Q: The target is a SAM domain-containing protein from land plants (Embryophyta), possibly just one domain of it: MYTALTLKAESVDNFLQSLGLEKYAITFQAEEVDMAALVHMTDEDLKAIGIPMGPRKKIILALETRI

The starting design is a 94-residue minibinder: SLEEEIERLLRELEALFEEAEREFEIAEASSGRREERALRRVARIVEEIIAVIQALVEPLLASDNNDLTDEAIPLIRRVKRFLRRFEAKLRARQ

Predicted structure:
Amino acid sequence: MYTALTLKAESVDNFLQSLGLEKYAITFQAEEVDMAALVHMTDEDLKAIGIPMGPRKKIILALETRI
Amino acid sequence: SLEEEIERLLRELEALFEEAEREFEIAEASSGRREERALRRVARIVEEIIAVIQALVEPLLASDNNDLTDEAIPLIRRVKRFLRRFEAKLRARQ
Repeated sequence: MYTALTLKAESVDNFLQSLGLEKYAITFQAEEVDMAALVHMTDEDLKAIGIPMGPRKKIILALETRI
Repeated sequence: SLEEEIERLLRELEALFEEAEREFEIAEASSGRREERALRRVARIVEEIIAVIQALVEPLLASDNNDLTDEAIPLIRRVKRFLRRFEAKLRARQ
């Protein structure tokens, strides 16, 4: 049996995997970014930690379409 | 094509957004039952807006088209600002 919290947990790793961006997971881990922080990151923040333009657009798109 | 689908959805989103804005202006200029009816029409359009945004996600991600993504993001941001205004209006009336 598993808990509803386990089923609803979202991690940066899972978010990136859903976008095909799992290779950047270590970058977010090194910056100690969790999902609560990620949802507030701007394009400039993503650029500052070294995320390339294409992946940044995918991340921003995914975050913006969360309604 | 994938890009043609995205373009159609973006046009639909823009048209729905403009319609929602017009109805919201009517609600803001109205009171009583007229205000209530206008807000219900906005709610119906908002349901369609949400469905269209959800339909855009996978095609936009799959397209890898920077121009379409650059077109979509500002529109979605304007829509989200409107949705926050609509929610605030509903909350203020409770």

Where do they meet?

A: The binder's second and third helices lie against a mostly helical site. There the target offers nonpolar surface at Leu19, Ile60, Leu61 and the loop residue Ile67, along with polar Thr65, positive Lys57 and Lys58, and negative Glu64. All structures and binding outcomes here are predicted, not measured. Each variant is compared with the template, the best design so far.

Q: What happens with Leu61→Glu and Asn66→Glu in the binder?

A: Binder Leu61 rests against target Leu19, Lys58 and Leu61, and Asn66 against target Lys57. Computed binding goes down sharply. Both glutamates only graze the target. A charge probably suits the leucine patch poorly, though either mutation could be responsible.

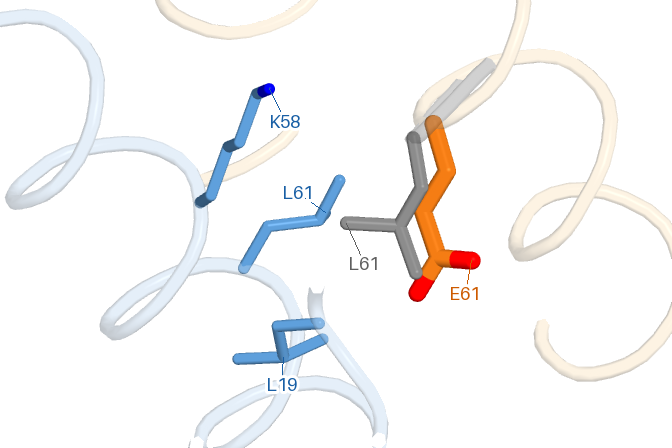
Leu61→Glu near target Leu19, Lys58 and Leu61, with the old side chain gray, the new one orange and target residues blue. Each close-up shows one of several predicted models, with close polar atoms joined by dashes; the text counts only contacts that most of the models share.

Q: And Ile73→Asp?

A: Ile73, on the third helix, sits against target Ile60 and Leu61. The variant comes out far behind in the prediction, with no reliable placement on the target. Aspartate is shorter and costly to strip of water, so it likely cannot replace a hydrophobic contact.

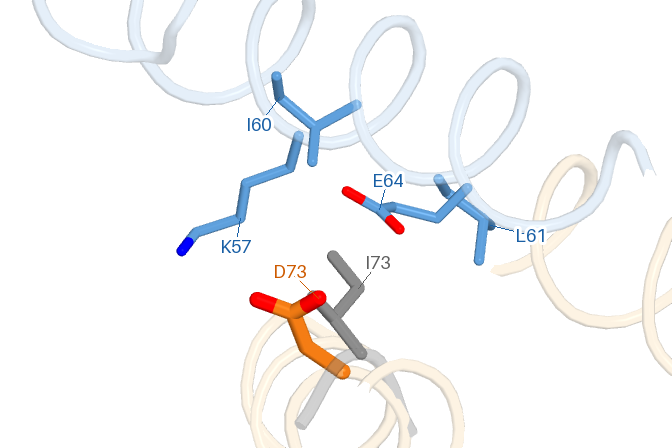
Ile73→Asp overlaid on the template's pose, near target Lys57, Ile60, Leu61 and Glu64.

Q: What if Leu61→Glu is paired with Asp64→Trp?

A: Binder Leu61 covers the target's leucine patch, and Asp64, in the binder's loop, forms a salt bridge with target Lys58. The pair is predicted to be very damaging. Tryptophan lies against target Gly54 and Lys58 but cannot pair charges, and Glu61 again makes little contact. Suspicion of that glutamate grows, although it is not isolated.

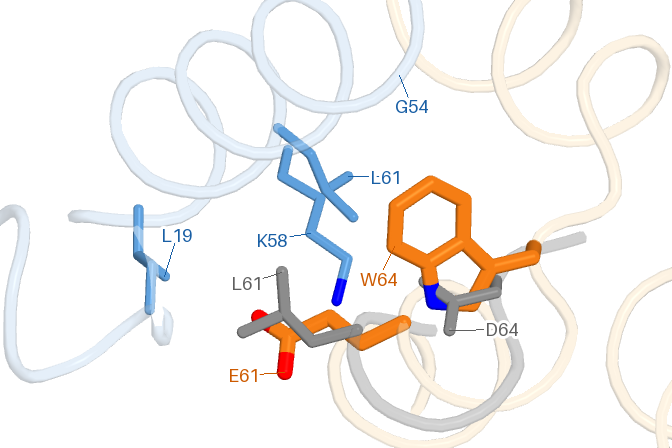
Leu61→Glu and Asp64→Trp with target Leu19, Gly54, Lys58 and Leu61.

Q: What does Gln54→His do?

A: Gln54, on the second helix, hydrogen-bonds to the backbone of target Thr65. This variant comes out ahead in the prediction and becomes the template. Histidine bonds instead to the backbone of target Ile67 and also rests against that residue. Its ring probably helps by providing a polar group and a packing surface together.

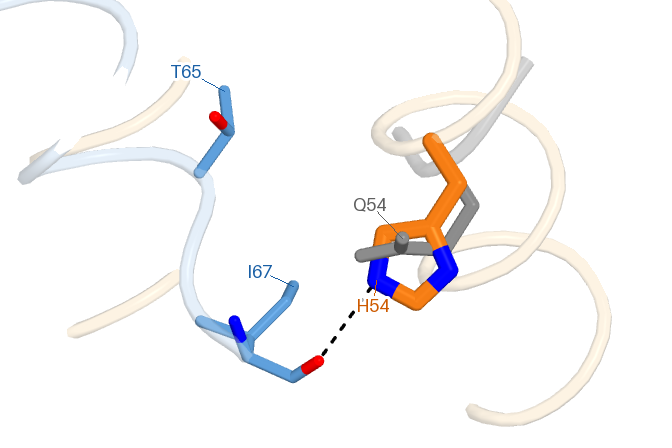
Gln54→His beside target Thr65 and Ile67.

Q: How about Thr69→Val with Lys80→Arg?

A: Thr69 brushes target Lys57. Lys80 contacts target Glu64 and Ile67, holding the glutamate by a salt bridge and a backbone hydrogen bond. Computed binding stays about level, so the template is unchanged. Arginine keeps those contacts and adds a bond to the backbone of target Leu63, while valine remains marginal. An added bond need not bring a gain.

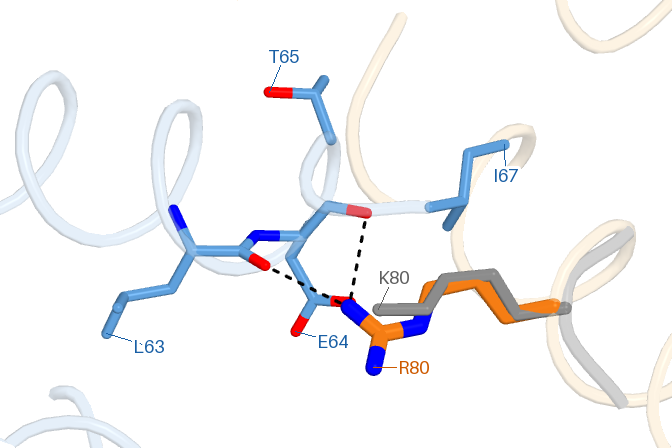
Lys80→Arg with target Leu63, Glu64, Thr65 and Ile67.

Q: And Ile53→Leu with Asn66→Arg?

A: Ile53 lies against target Thr65 and Ile67, and Asn66 against target Lys57. The variant is far less likely to bind, by the model, and no dependable complex emerges. Leucine's different branching may fit poorly, or arginine may repel the lysine.

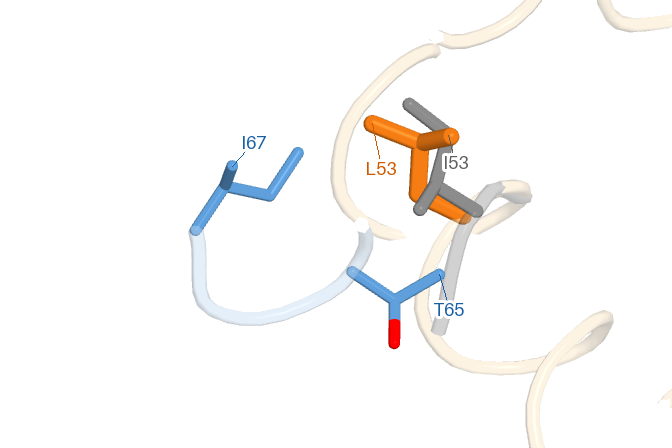
Ile53→Leu overlaid on the template's pose, beside target Thr65 and Ile67.

Q: What about Val46→Ala?

A: Val46, on the second helix, has no consistent contact with the target. The mutation is predicted to be tolerated, but is not kept. Alanine makes no lasting contact either, which probably explains why little changes.

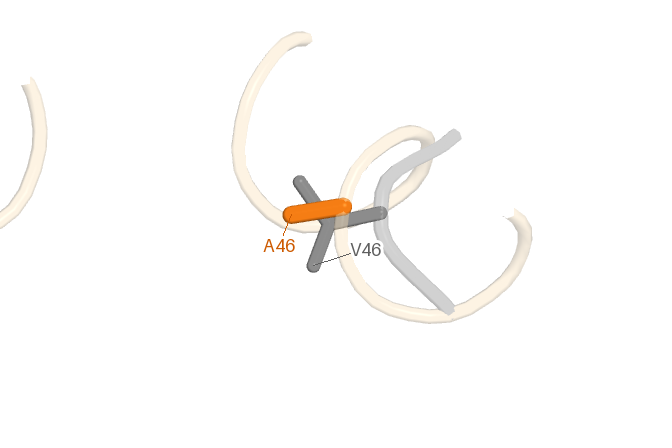
Val46→Ala, with no target residue close enough to draw.

Q: What comes of Glu7→Arg and Glu18→Gln?

A: Both glutamates are on the first helix, off the interface. The variant comes out about even in the prediction, and the template stays. The replacements also leave the target alone, so charge here seems to matter little.

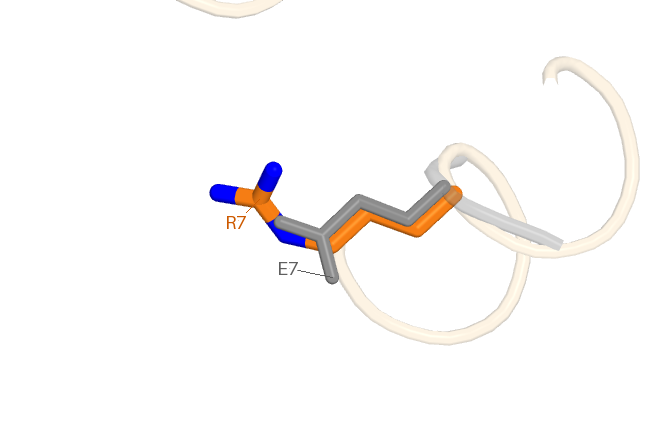
Glu7→Arg, with no target residue near enough to show.

Q: And Lys89→Arg?

A: Lys89, late in the third helix, does not engage the target. Computed binding is essentially unchanged, and the mutation is left behind. Arginine preserves the charge and likewise finds no partner.

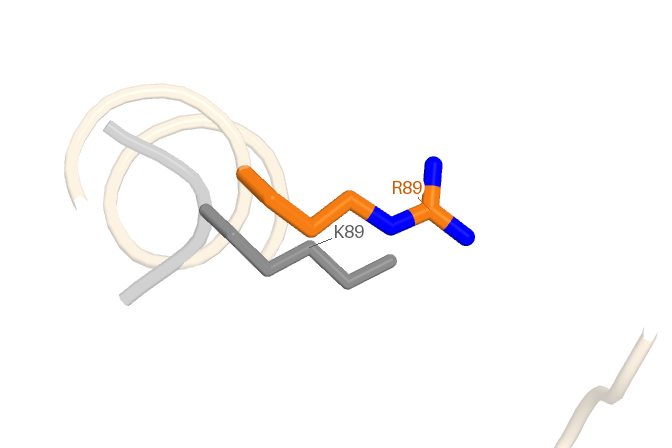
Lys89→Arg, with no target residue within drawing range.

Q: How does Thr69→Asp fare?

A: Thr69, on the third helix, only skims target Lys57. The mutation is predicted to be highly damaging, leaving no convincing bound arrangement. So faint a contact does not explain this. Since the valine variant is tolerated, aspartate may be putting charge too near target Leu61, or unsettling the binder's helix.

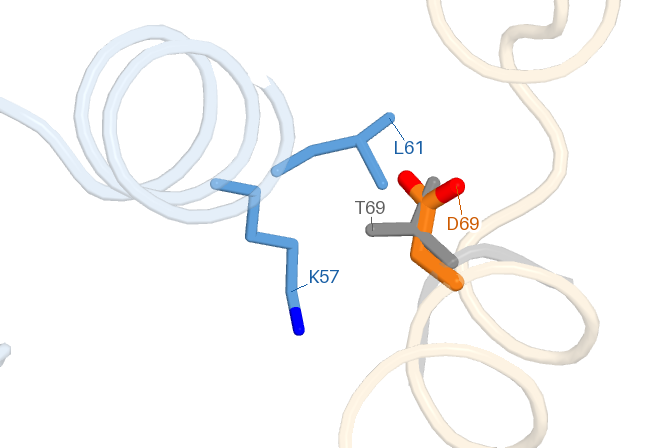
Thr69→Asp near target Lys57 and Leu61.

Q: What about His54→Asp with Leu83→Trp?

A: His54 holds target Ile67 through packing and a backbone hydrogen bond, while Leu83 just reaches the same residue. Computed binding drops steeply. Tryptophan settles against Ile67, but aspartate loses touch with the target. Losing the histidine is a plausible cause, given its earlier benefit, though tryptophan's bulk may contribute.

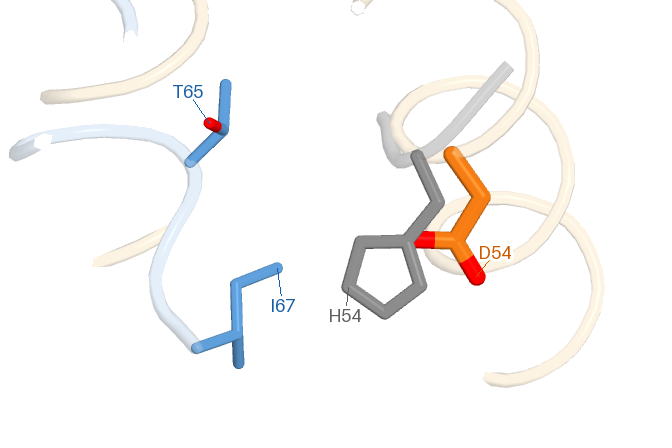
His54→Asp beside target Thr65 and Ile67.

Q: And Ile50→Ala with Lys80→Glu?

A: Both original residues contact target Ile67, and Lys80 also pairs with target Glu64. The variant falls far behind in the prediction and cannot be placed with confidence. Alanine removes nonpolar surface, and glutamate would face a like charge, so both could hurt.

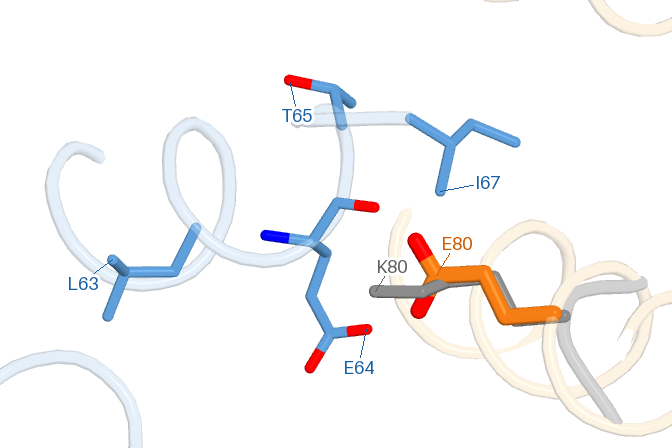
Lys80→Glu with target Leu63, Glu64, Thr65 and Ile67.

Q: What does Asp70→Lys do?

A: Asp70, on the third helix, forms a salt bridge with target Lys57. By the model, this variant is much less likely to bind. Lys70 finds no stable partner. Target Lys57 picks up hydrogen bonds from binder Leu60, Ser63 and Asn66, but packing is lost at target Leu19, Lys57 and Leu61. The bridge apparently helps keep the wider interface seated.

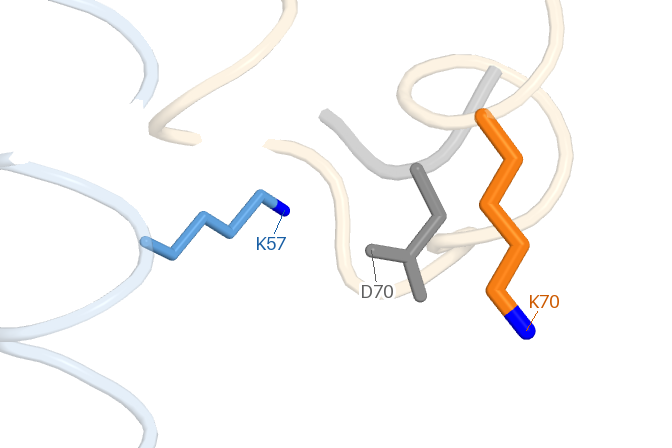
Asp70→Lys beside target Lys57.

Q: And Arg77→Asp?

A: Arg77, two turns further along, leans on target Glu64 and forms a salt bridge with it. Computed binding goes down a long way. Aspartate puts a negative charge close to that glutamate, presumably turning attraction into repulsion.

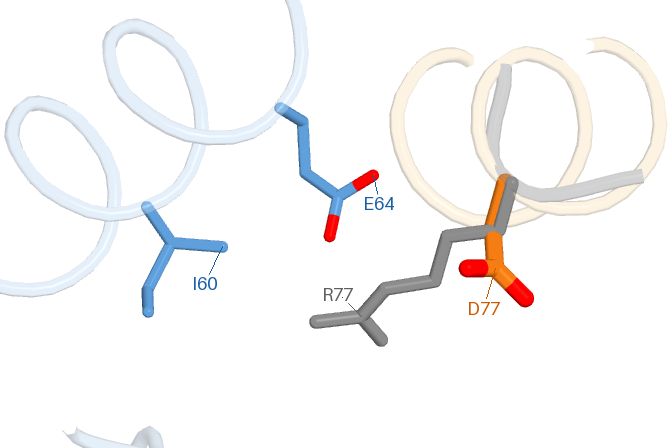
Arg77→Asp near target Ile60 and Glu64.

Q: What happens with Val57→Arg and Asn66→Glu?

A: Val57, on the second helix, touches target Thr65, and Asn66 touches target Lys57. The variant comes out behind in the prediction. Yet arginine packs and hydrogen-bonds with target Ala62 and Thr65, and glutamate gains a salt bridge to target Lys57. These contacts do not account for the loss.

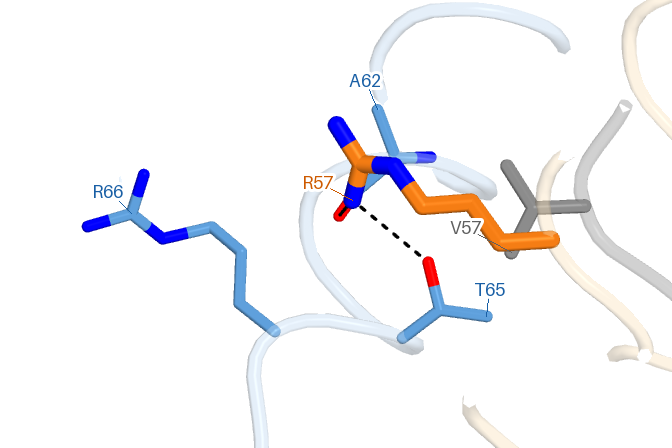
Val57→Arg with target Ala62, Thr65 and Arg66.

Q: How about Ile50→Met with Asn66→Asp?

A: Ile50 meets target Ile67, and Asn66 meets target Lys57. The pair is predicted to be severely damaging. Both replacements keep those partners, so the cause is unclear. Methionine's flexibility may carry a cost, as may an aspartate that gains no salt bridge.

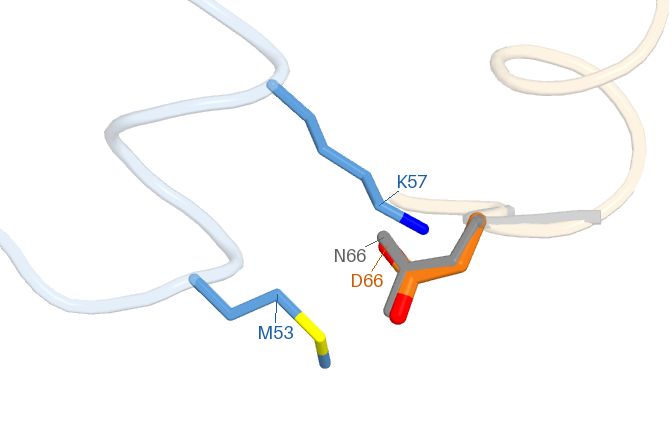
Asn66→Asp near target Met53 and Lys57.

Q: And Val57→Lys with Asn66→Tyr?

A: Val57 again starts against target Thr65, and Asn66 against target Lys57. The pair is predicted to be advantageous, and both mutations join His54 in the template. The new lysine spans target Ala62 and Thr65, tyrosine covers target Met53, Gly54 and Lys57, and binder Ile73 now also reaches target Glu64. Broader packing is the likely reason, but neither mutation can be credited alone.

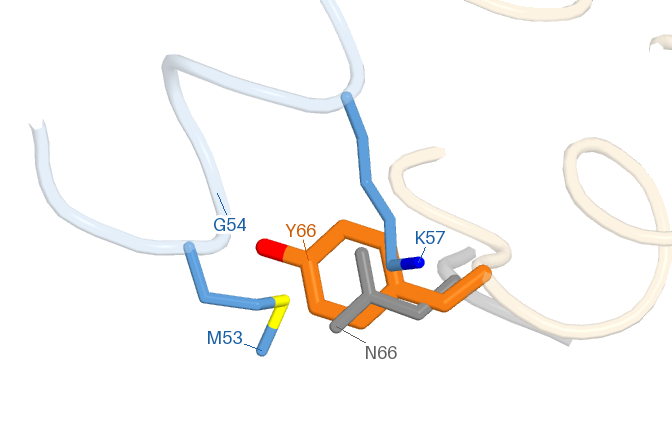
Asn66→Tyr with target Met53, Gly54 and Lys57.

Q: What about Ile53→Tyr with Ile76→Glu?

A: Ile53 rests on target Thr65 and Ile67, and Ile76 on target Glu64. Computed binding falls heavily, and no trustworthy pose remains. Tyrosine may be too large for its space, and glutamate may repel target Glu64, but their effects cannot be separated.

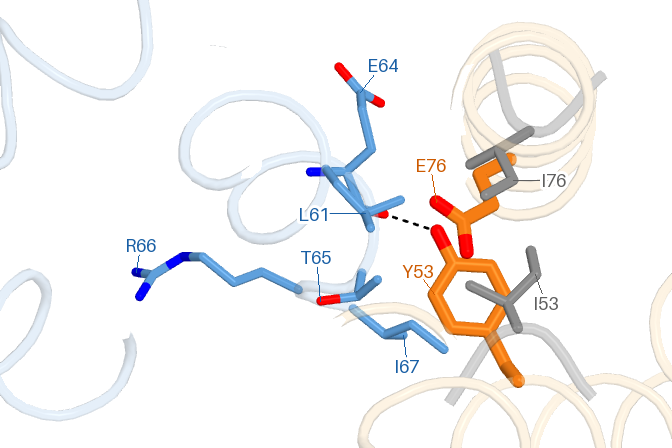
Ile53→Tyr and Ile76→Glu overlaid on the template's pose, near target Leu61, Glu64, Thr65, Arg66 and Ile67.

Q: Which design is best overall?

A: The one carrying Gln54→His, Val57→Lys and Asn66→Tyr, which comes out far ahead of the start in the prediction and has a confidently modelled interface: SLEEEIERLLRELEALFEEAEREFEIAEASSGRREERALRRVARIVEEIIAVIHALKEPLLASDNYDLTDEAIPLIRRVKRFLRRFEAKLRARQ

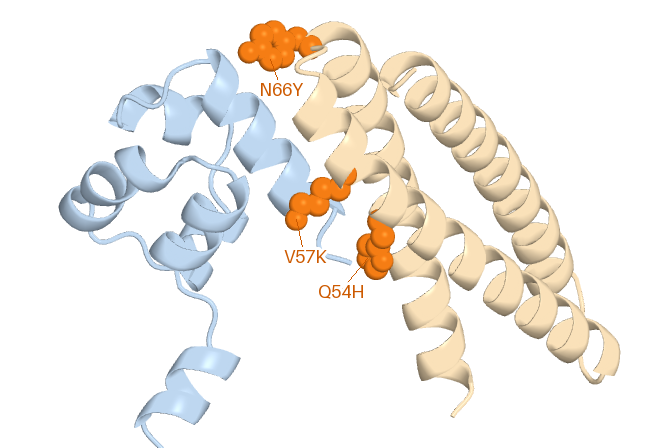
The final complex, with the target pale blue, the binder pale orange and side chains that differ from the start as orange spheres.

Q: What does this target want from a binder?

A: The predictions favor a hydrophobic center flanked by matching charges. Binder Leu60, Leu61 and Ile73 cover the target's Leu19, Ile60 and Leu61 patch, while binder Ile50 and Ile53 meet target Ile67. Acidic side chains at binder positions 64 and 70 pair with target Lys58 and Lys57, and basic ones at 77 and 80 pair with target Glu64. Single mutations support Ile73, Asp70 and Arg77 most directly.

They also favor histidine at binder position 54 and, as a pair, lysine at 57 and tyrosine at 66. They disfavor reversing the paired charges, putting acids in place of hydrophobic contacts, and aspartate at 69. Every variant that alters Ile50 or Ile53, or puts a charge at 66, also loses computed binding, though always alongside another mutation. The safer choice is therefore to keep those isoleucines and leave position 66 uncharged.